# Substitutions in a minibinder against a HEPN domain-containing protein

The target is a HEPN domain-containing protein from Cyanophyceae.

Target sequence: MSSEIIDRIQKACDSLRAAQLLLGEGLPDFAMSRAYYTMFYVAEAFLISRDFRFSSHSATISAFGREFIKPKELPVEFHQFLLQAFQSRAIGDYGACGSIEIEEAQIHIERAQKFIDLANNYFQVEPDPDK

Starting binder: SEEEEKIKKLIIKIFKIIVEILKEAKKEIKDPDVKKLFENNIQLYEKLIEKLEKAPATKKFIKNARKSVELALDELEFLGELYEEELEKQ

Structure prediction before any mutation:
């Protein structure tokens, strides 16, 4: 397994740990952002395994759909989780238009954990969040 | 500003048009996974439209909404490919 894939999964684990800490500090907007990056780094790990790399978030997200969701190699829900996390993060970045609720951030953190579990099963990796 | 309000209205109209396109295309889809992808996108954009309508029209709003539009258009291209494949199977 390439060092790039291991690096992305480690970044995902670090992001999830950060999301959990931020939520515990009452900062759901920041926690949501870290939950999104958890999912995004996992999506990148999957794409790197097929030798795909992109410079934009939208290209990465759409390629994840094309490479893994379209051929039904991964469950449709992971595409939905990633899309919802992107848009929820973007809404939080609109300023005062609507803050992310703690309950919403918690849902995205749970989904981010599912992304890590998916990657661990697929790549047979045991990430070390303390590393 | 009045110019920023005009741009906000156009952005919201883009999402409304995407929703209508997806709703019409979904009628022709038989694969339950592909149909779910279309339904998930429709629900996402309907919720997004609601929140965008309440948001103030600022330069920050327009900058961030552009990122949302960019993803939505990339996803529409992806969903369009799935739609074409569905029609070819029939």
């Amino acid at each position: 397994m390439s060092s790039e894939i291991i690096d992305r999964i480690q970044k995902a684990c670090d992001s999830l740990r950060a999301a959990q800490l931020l939520l515990g500090e009452g900062l759901p907007d920041f926690a949501m952002s870290r939950a999104y990056y958890t999912m995004f780094y996992v999506a990148e790990a999957f794409l790197i395994s097929r030798d795909f790399r992109f410079s934009s978030h939208s290209a990465t997200i759409s390629a994840f759909g094309r490479e893994f969701i379209k051929p039904k190699e991964l469950p449709v829900e992971f595409h939905q989780f990633l899309l919802q996390a992107f848009q929820s993060r973007a809404i939080g970045d609109y300023g005062a238009c609507g803050s992310i609720e703690i309950e919403e951030a918690q849902i995205h953190i749970e989904r981010a954990q599912k992304f890590i579990d998916l990657a661990n099963n697929y790549f047979q990796v045991e990430p070390d969040p303390d590393k | 500003s009045e110019e920023e309000e005009k741009i906000k209205k156009l952005i919201i109209k883009i999402f409304k048009i995407i929703v209508e396109i997806l709703k019409e295309a979904k009628k022709e889809i038989k694969d339950p996974d592909v149909k779910k992808l279309f339904e998930n996108n429709i629900q996402l954009y309907e919720k997004l439209i609601e929140k965008l309508e309440k948001a103030p029209a600022t330069k920050k709003f327009i900058k961030n909404a552009r990122k949302s539009v960019e993803l939505a258009l990339d996803e529409l291209e992806f969903l369009g490919e799935l739609y074409e494949e569905e029609l070819e199977k029939q």

All structures and binding outcomes described here are computed predictions rather than measurements.

## Mutant 1

If the binder receives L to I at position 48 and F to L at position 61, predicted binding goes up. On helix 2, L48 lies against target I91, whereas I48, which branches closer to the backbone, meets target Q87. On helix 3, residue 61 trades a faint contact with target Y94 for one with I91. Binder L52 also moves from Y94 to I91, and binder K51 reaches target D93. This repacking may explain the gain, but neither substitution can be credited alone. The mutant becomes the parent, the design on which further substitutions are made.

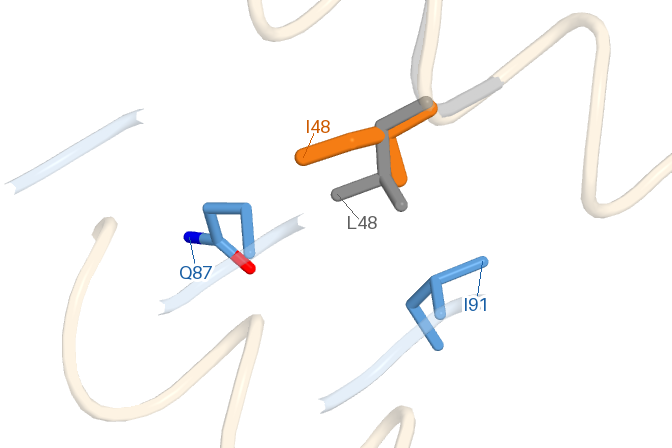
L to I at position 48, with the old side chain gray, the new one orange, and target Q87 and I91 blue. Only one of the repeated predictions is pictured each time, with dashes for its possible hydrogen bonds; the text goes by what most predictions agree on, which may be fewer bonds.

## Mutant 2

All told, the mutant with I to H at position 48 is predicted to bind much more weakly. Histidine still meets target Q87, adds I91 and hydrogen-bonds to Y94, while binder K51 loses target D93. The added contacts do not explain the drop, though partly burying a polar ring may cost more than they repay. The parent keeps I48.

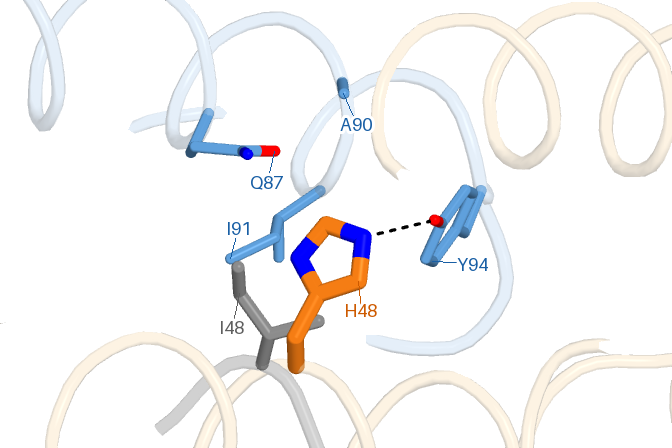
I to H at position 48, with target Q87, I91 and Y94.

## Mutant 3

With E to D at position 85, modelled binding is essentially unaffected. Either acid on helix 3 forms a salt bridge with target K70, whose flexible side chain probably accommodates the shorter partner. The parent keeps E85.

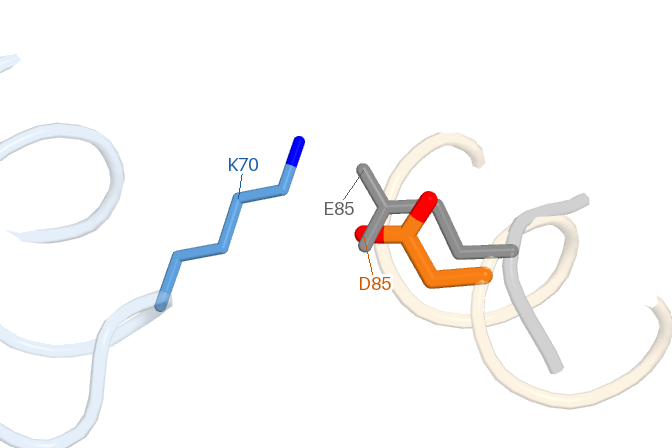
E to D at position 85, beside target K70.

## Mutant 4

The binder bearing E to T at position 75 and F to E at position 78 underperforms the parent in the prediction. On helix 3, E75 hydrogen-bonds to target S62 and H79, but the short threonine bonds to neither. F78 rests on target G65, R66 and K70, whereas E78 bonds to H79 and Q80. The binder shifts, and its D31 and D33 lose their salt bridges to target K72. The new bonds apparently fail to compensate, and neither substitution is kept.

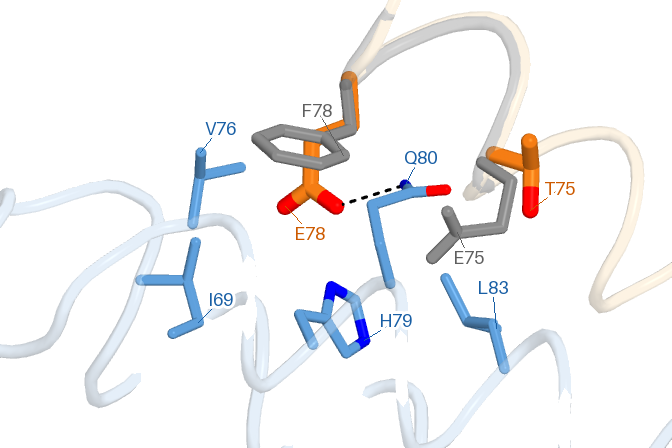
E to T at position 75 and F to E at position 78 near target H79, Q80 and L83, with the parent overlaid on the new pose.

## Mutant 5

The computed effect of N to H at position 41 on binding is favorable. From helix 2, asparagine only grazes target H79 and L83, while histidine settles against L83. The larger ring plausibly fills spare room, outweighing the lost hydrogen bond between binder N40 and target Q80. This mutant becomes the parent, carrying H41, I48 and L61.

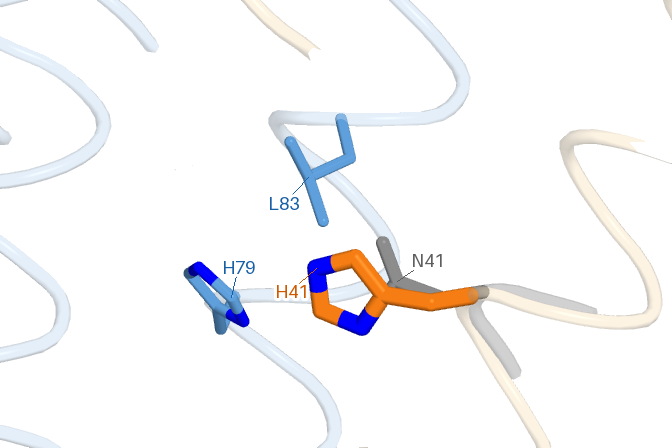
N to H at position 41, with target H79 and L83.

## Mutant 6

According to the structural model, S to N at position 68 with F to L at position 78 decreases binding. S68 on helix 3 hydrogen-bonds to target Q87, which asparagine merely brushes. L78 retains target G65, R66 and K70 but lacks the aromatic ring's contact with H79. Either loss could be responsible, and the parent stands.

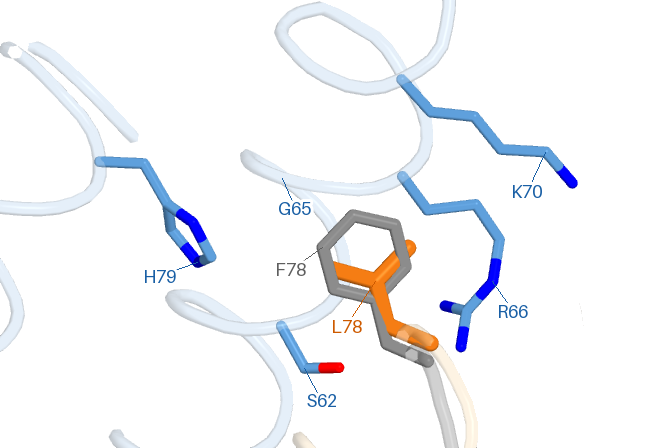
F to L at position 78, with target G65, R66, K70 and H79.

## Mutant 7

If K to I at position 51 and E to A at position 70 are applied, binding is expected to fall sharply. On helix 2, I51 keeps target I91 but loses D93, an acid that lysine's positive charge should suit. On helix 3, the small A70 scarcely reaches target S58, where glutamate rests in the parent. The two effects cannot be separated, and both substitutions are dropped.

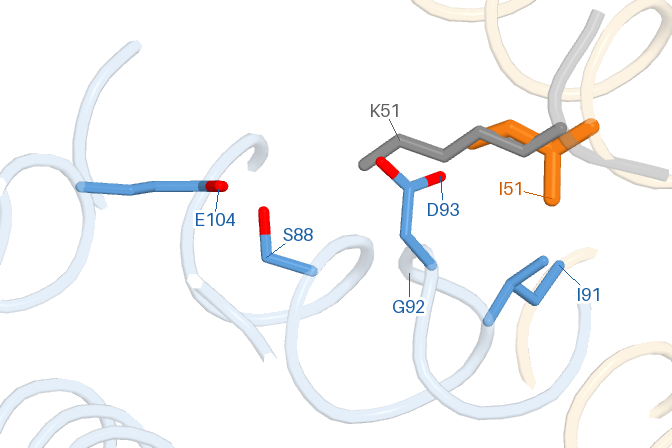
K to I at position 51, with target I91 and D93.

## Mutant 8

The mutant with E to Y at position 75 binds far more weakly in the model. Tyrosine lies against target H79 and L83 but makes neither of glutamate's hydrogen bonds to S62 and H79. The salt bridges to target K72 also disappear, suggesting that the bulky ring disturbs how the binder sits. The parent keeps E75.

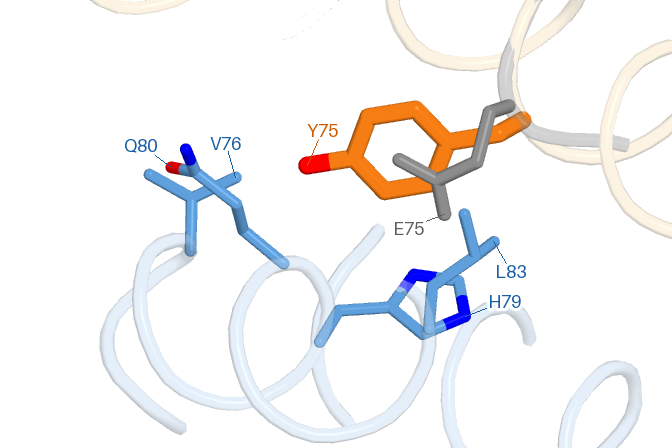
E to Y at position 75 near target H79 and L83, with the parent overlaid on the new pose.

## Mutant 9

With E to D at position 75, predicted binding is much worse. Aspartate preserves the charge and the hydrogen bond to target H79, but loses S62 and L83. Glutamate's extra methylene seems necessary to span this site, in contrast to position 85, which tolerates the same shortening. E75 stays.

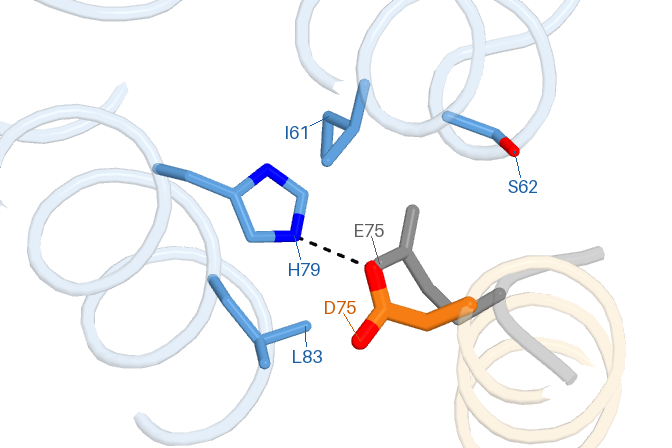
E to D at position 75, with target S62, H79 and L83.

## Mutant 10

The binder bearing N to E at position 40 and P to G at position 56 is predicted to fall far short of the parent. On helix 2, E40 stays against target Q80 and adds a hydrogen bond to Q84. In the loop, glycine gives up proline's contact with target Y94. That loss and a more flexible loop may be responsible, although neither substitution is tested alone. Both are discarded.

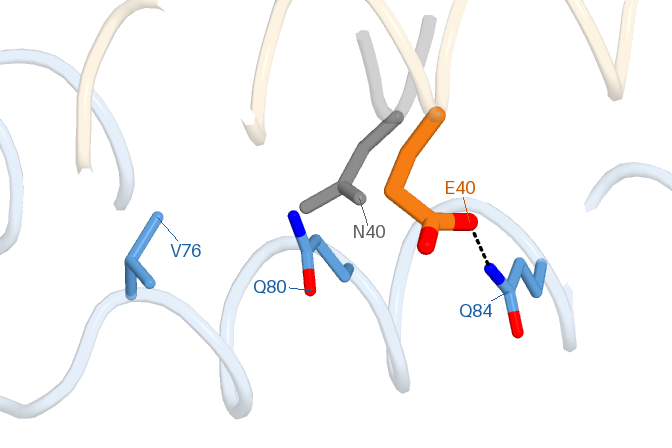
N to E at position 40, with target Q80 and Q84.

## Mutant 11

The modelled effect of D to Y at position 33 is detrimental. On helix 2, aspartate forms a salt bridge with target K72. Tyrosine instead hydrogen-bonds to the target backbone at I69 and L74 and lies against I69, K72 and V76. The charge pair appears to be worth more than the added contacts. The parent keeps D33.

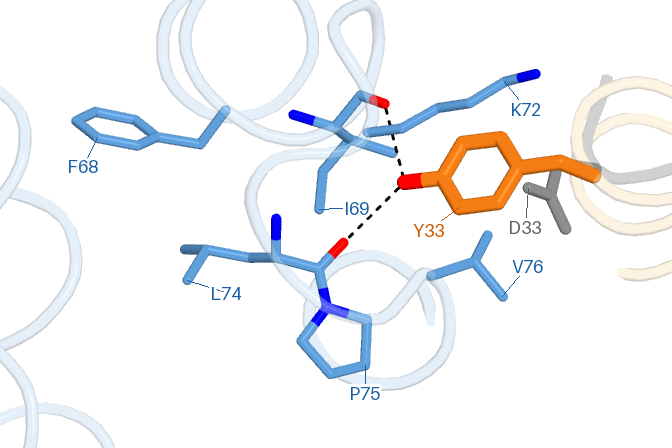
D to Y at position 33, with target I69, K72, L74 and V76.

## Mutant 12

According to the model, L to F at position 61 with E to Y at position 70 greatly decreases binding. The restored F61 has no stable target contact, whereas leucine grazes target I91. Y70 only skims target S58, against which glutamate packs. These modest changes do not readily explain so large a drop. The parent is unchanged.

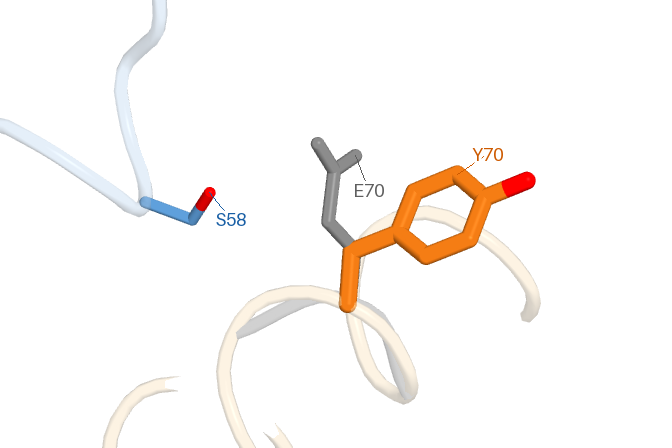
E to Y at position 70, beside target S58.

## Mutant 13

If the binder takes H to Y at position 41 and L to F at position 44, predicted binding drops steeply. Y41 meets target L83 as histidine does. L44 spans target L83, Q84 and Q87, but F44 retains only Q87. Two enlarged side chains a turn apart on helix 2 may crowd this surface. Neither is carried forward.

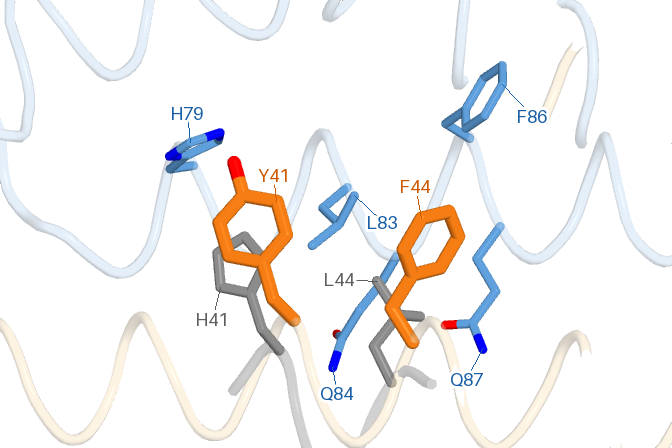
H to Y at position 41 and L to F at position 44, with target L83, Q84 and Q87.

## Mutant 14

Overall, the mutant with L to N at position 37 is expected to bind much more weakly. From helix 2, leucine covers target I69, V76 and H79. Asparagine keeps only V76 and adds a hydrogen bond to Q80. The side chains are similar in size, so the likely cost is placing a polar amide on a largely hydrophobic patch. L37 stays.

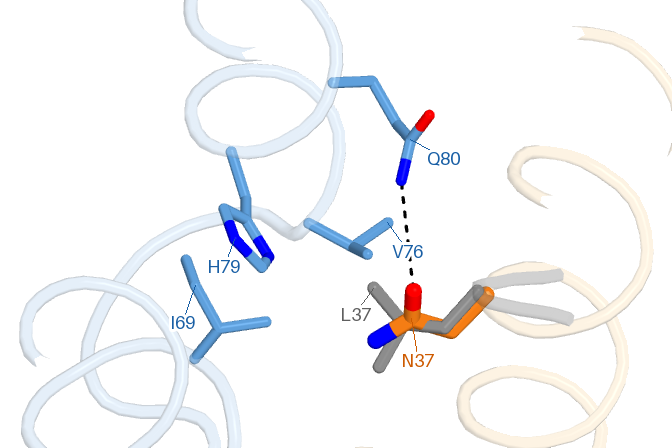
L to N at position 37, with target I69, V76, H79 and Q80.

## Mutant 15

With K to H at position 54 and E to Y at position 75, computed binding is far worse. At the end of helix 2, histidine loses lysine's marginal contact with target Y94. Y75 again lacks the hydrogen bonds to target S62 and H79, and mutant 8 suggests that this substitution alone could account for the drop. The parent stands.

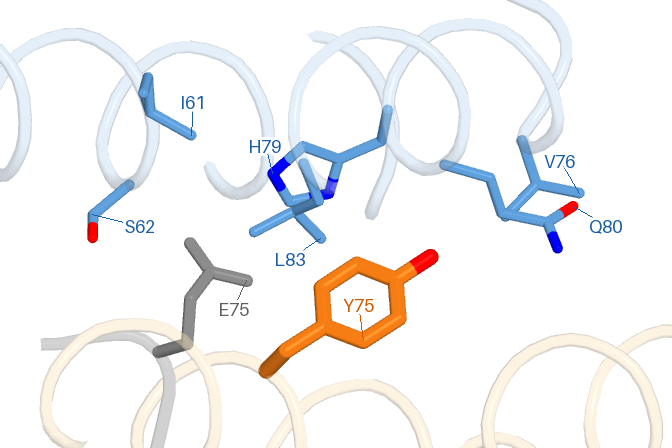
E to Y at position 75, with target S62, H79 and L83.

## Mutant 16

The binder bearing E to M at position 75 greatly underperforms the parent in the prediction. Methionine has a reach similar to glutamate's and touches target I61, S62 and L83, but it hydrogen-bonds to neither S62 nor H79. Length without the carboxylate appears insufficient, and E75 is retained.

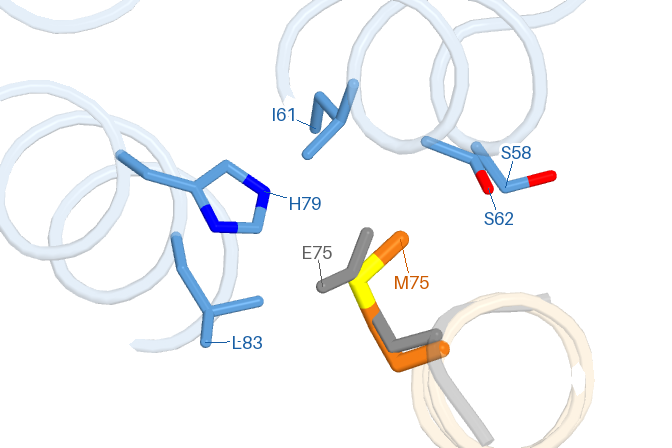
E to M at position 75, with target I61, S62, H79 and L83.

## What the target wants from a binder

The best design overall is mutant 5, predicted to bind far better than the starting binder. It carries N to H at position 41, L to I at position 48 and F to L at position 61.

Final binder: SEEEEKIKKLIIKIFKIIVEILKEAKKEIKDPDVKKLFENHIQLYEKIIEKLEKAPATKKLIKNARKSVELALDELEFLGELYEEELEKQ

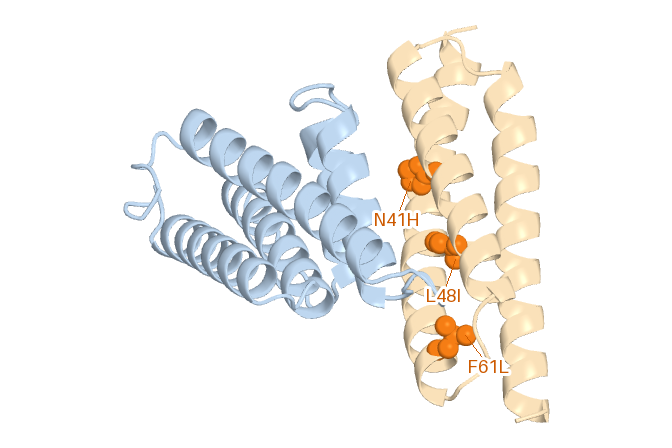
The final complex, with the target pale blue, the binder pale orange and the side chains that differ from the start as orange spheres.

The predictions most clearly favor glutamate at binder position 75, bridging target S62 and H79. Around it they favor close packing: leucine at 37 on target I69 and V76, and histidine at 41 on target L83. Isoleucine is preferred to histidine at 48. Binder L44, K51, P56, L61, S68, E70 and F78 also appear worth keeping, although their evidence comes from paired substitutions. Binder L71 covers target S58, I61, L83 and F86 but is untested.

The favored design also pairs acids with the target's basic residues: binder D31 and D33 with K72, E81 with R66, and E85 with K70, where aspartate serves about equally well.

The predictions disfavor shortening or neutralizing binder E75, putting the tested polar residues at 37 or 48, enlarging 41 and 44 together, and trading the salt bridge at 33 for an aromatic ring. In these models, a new hydrogen bond does not by itself make up for lost packing or a lost charge pair.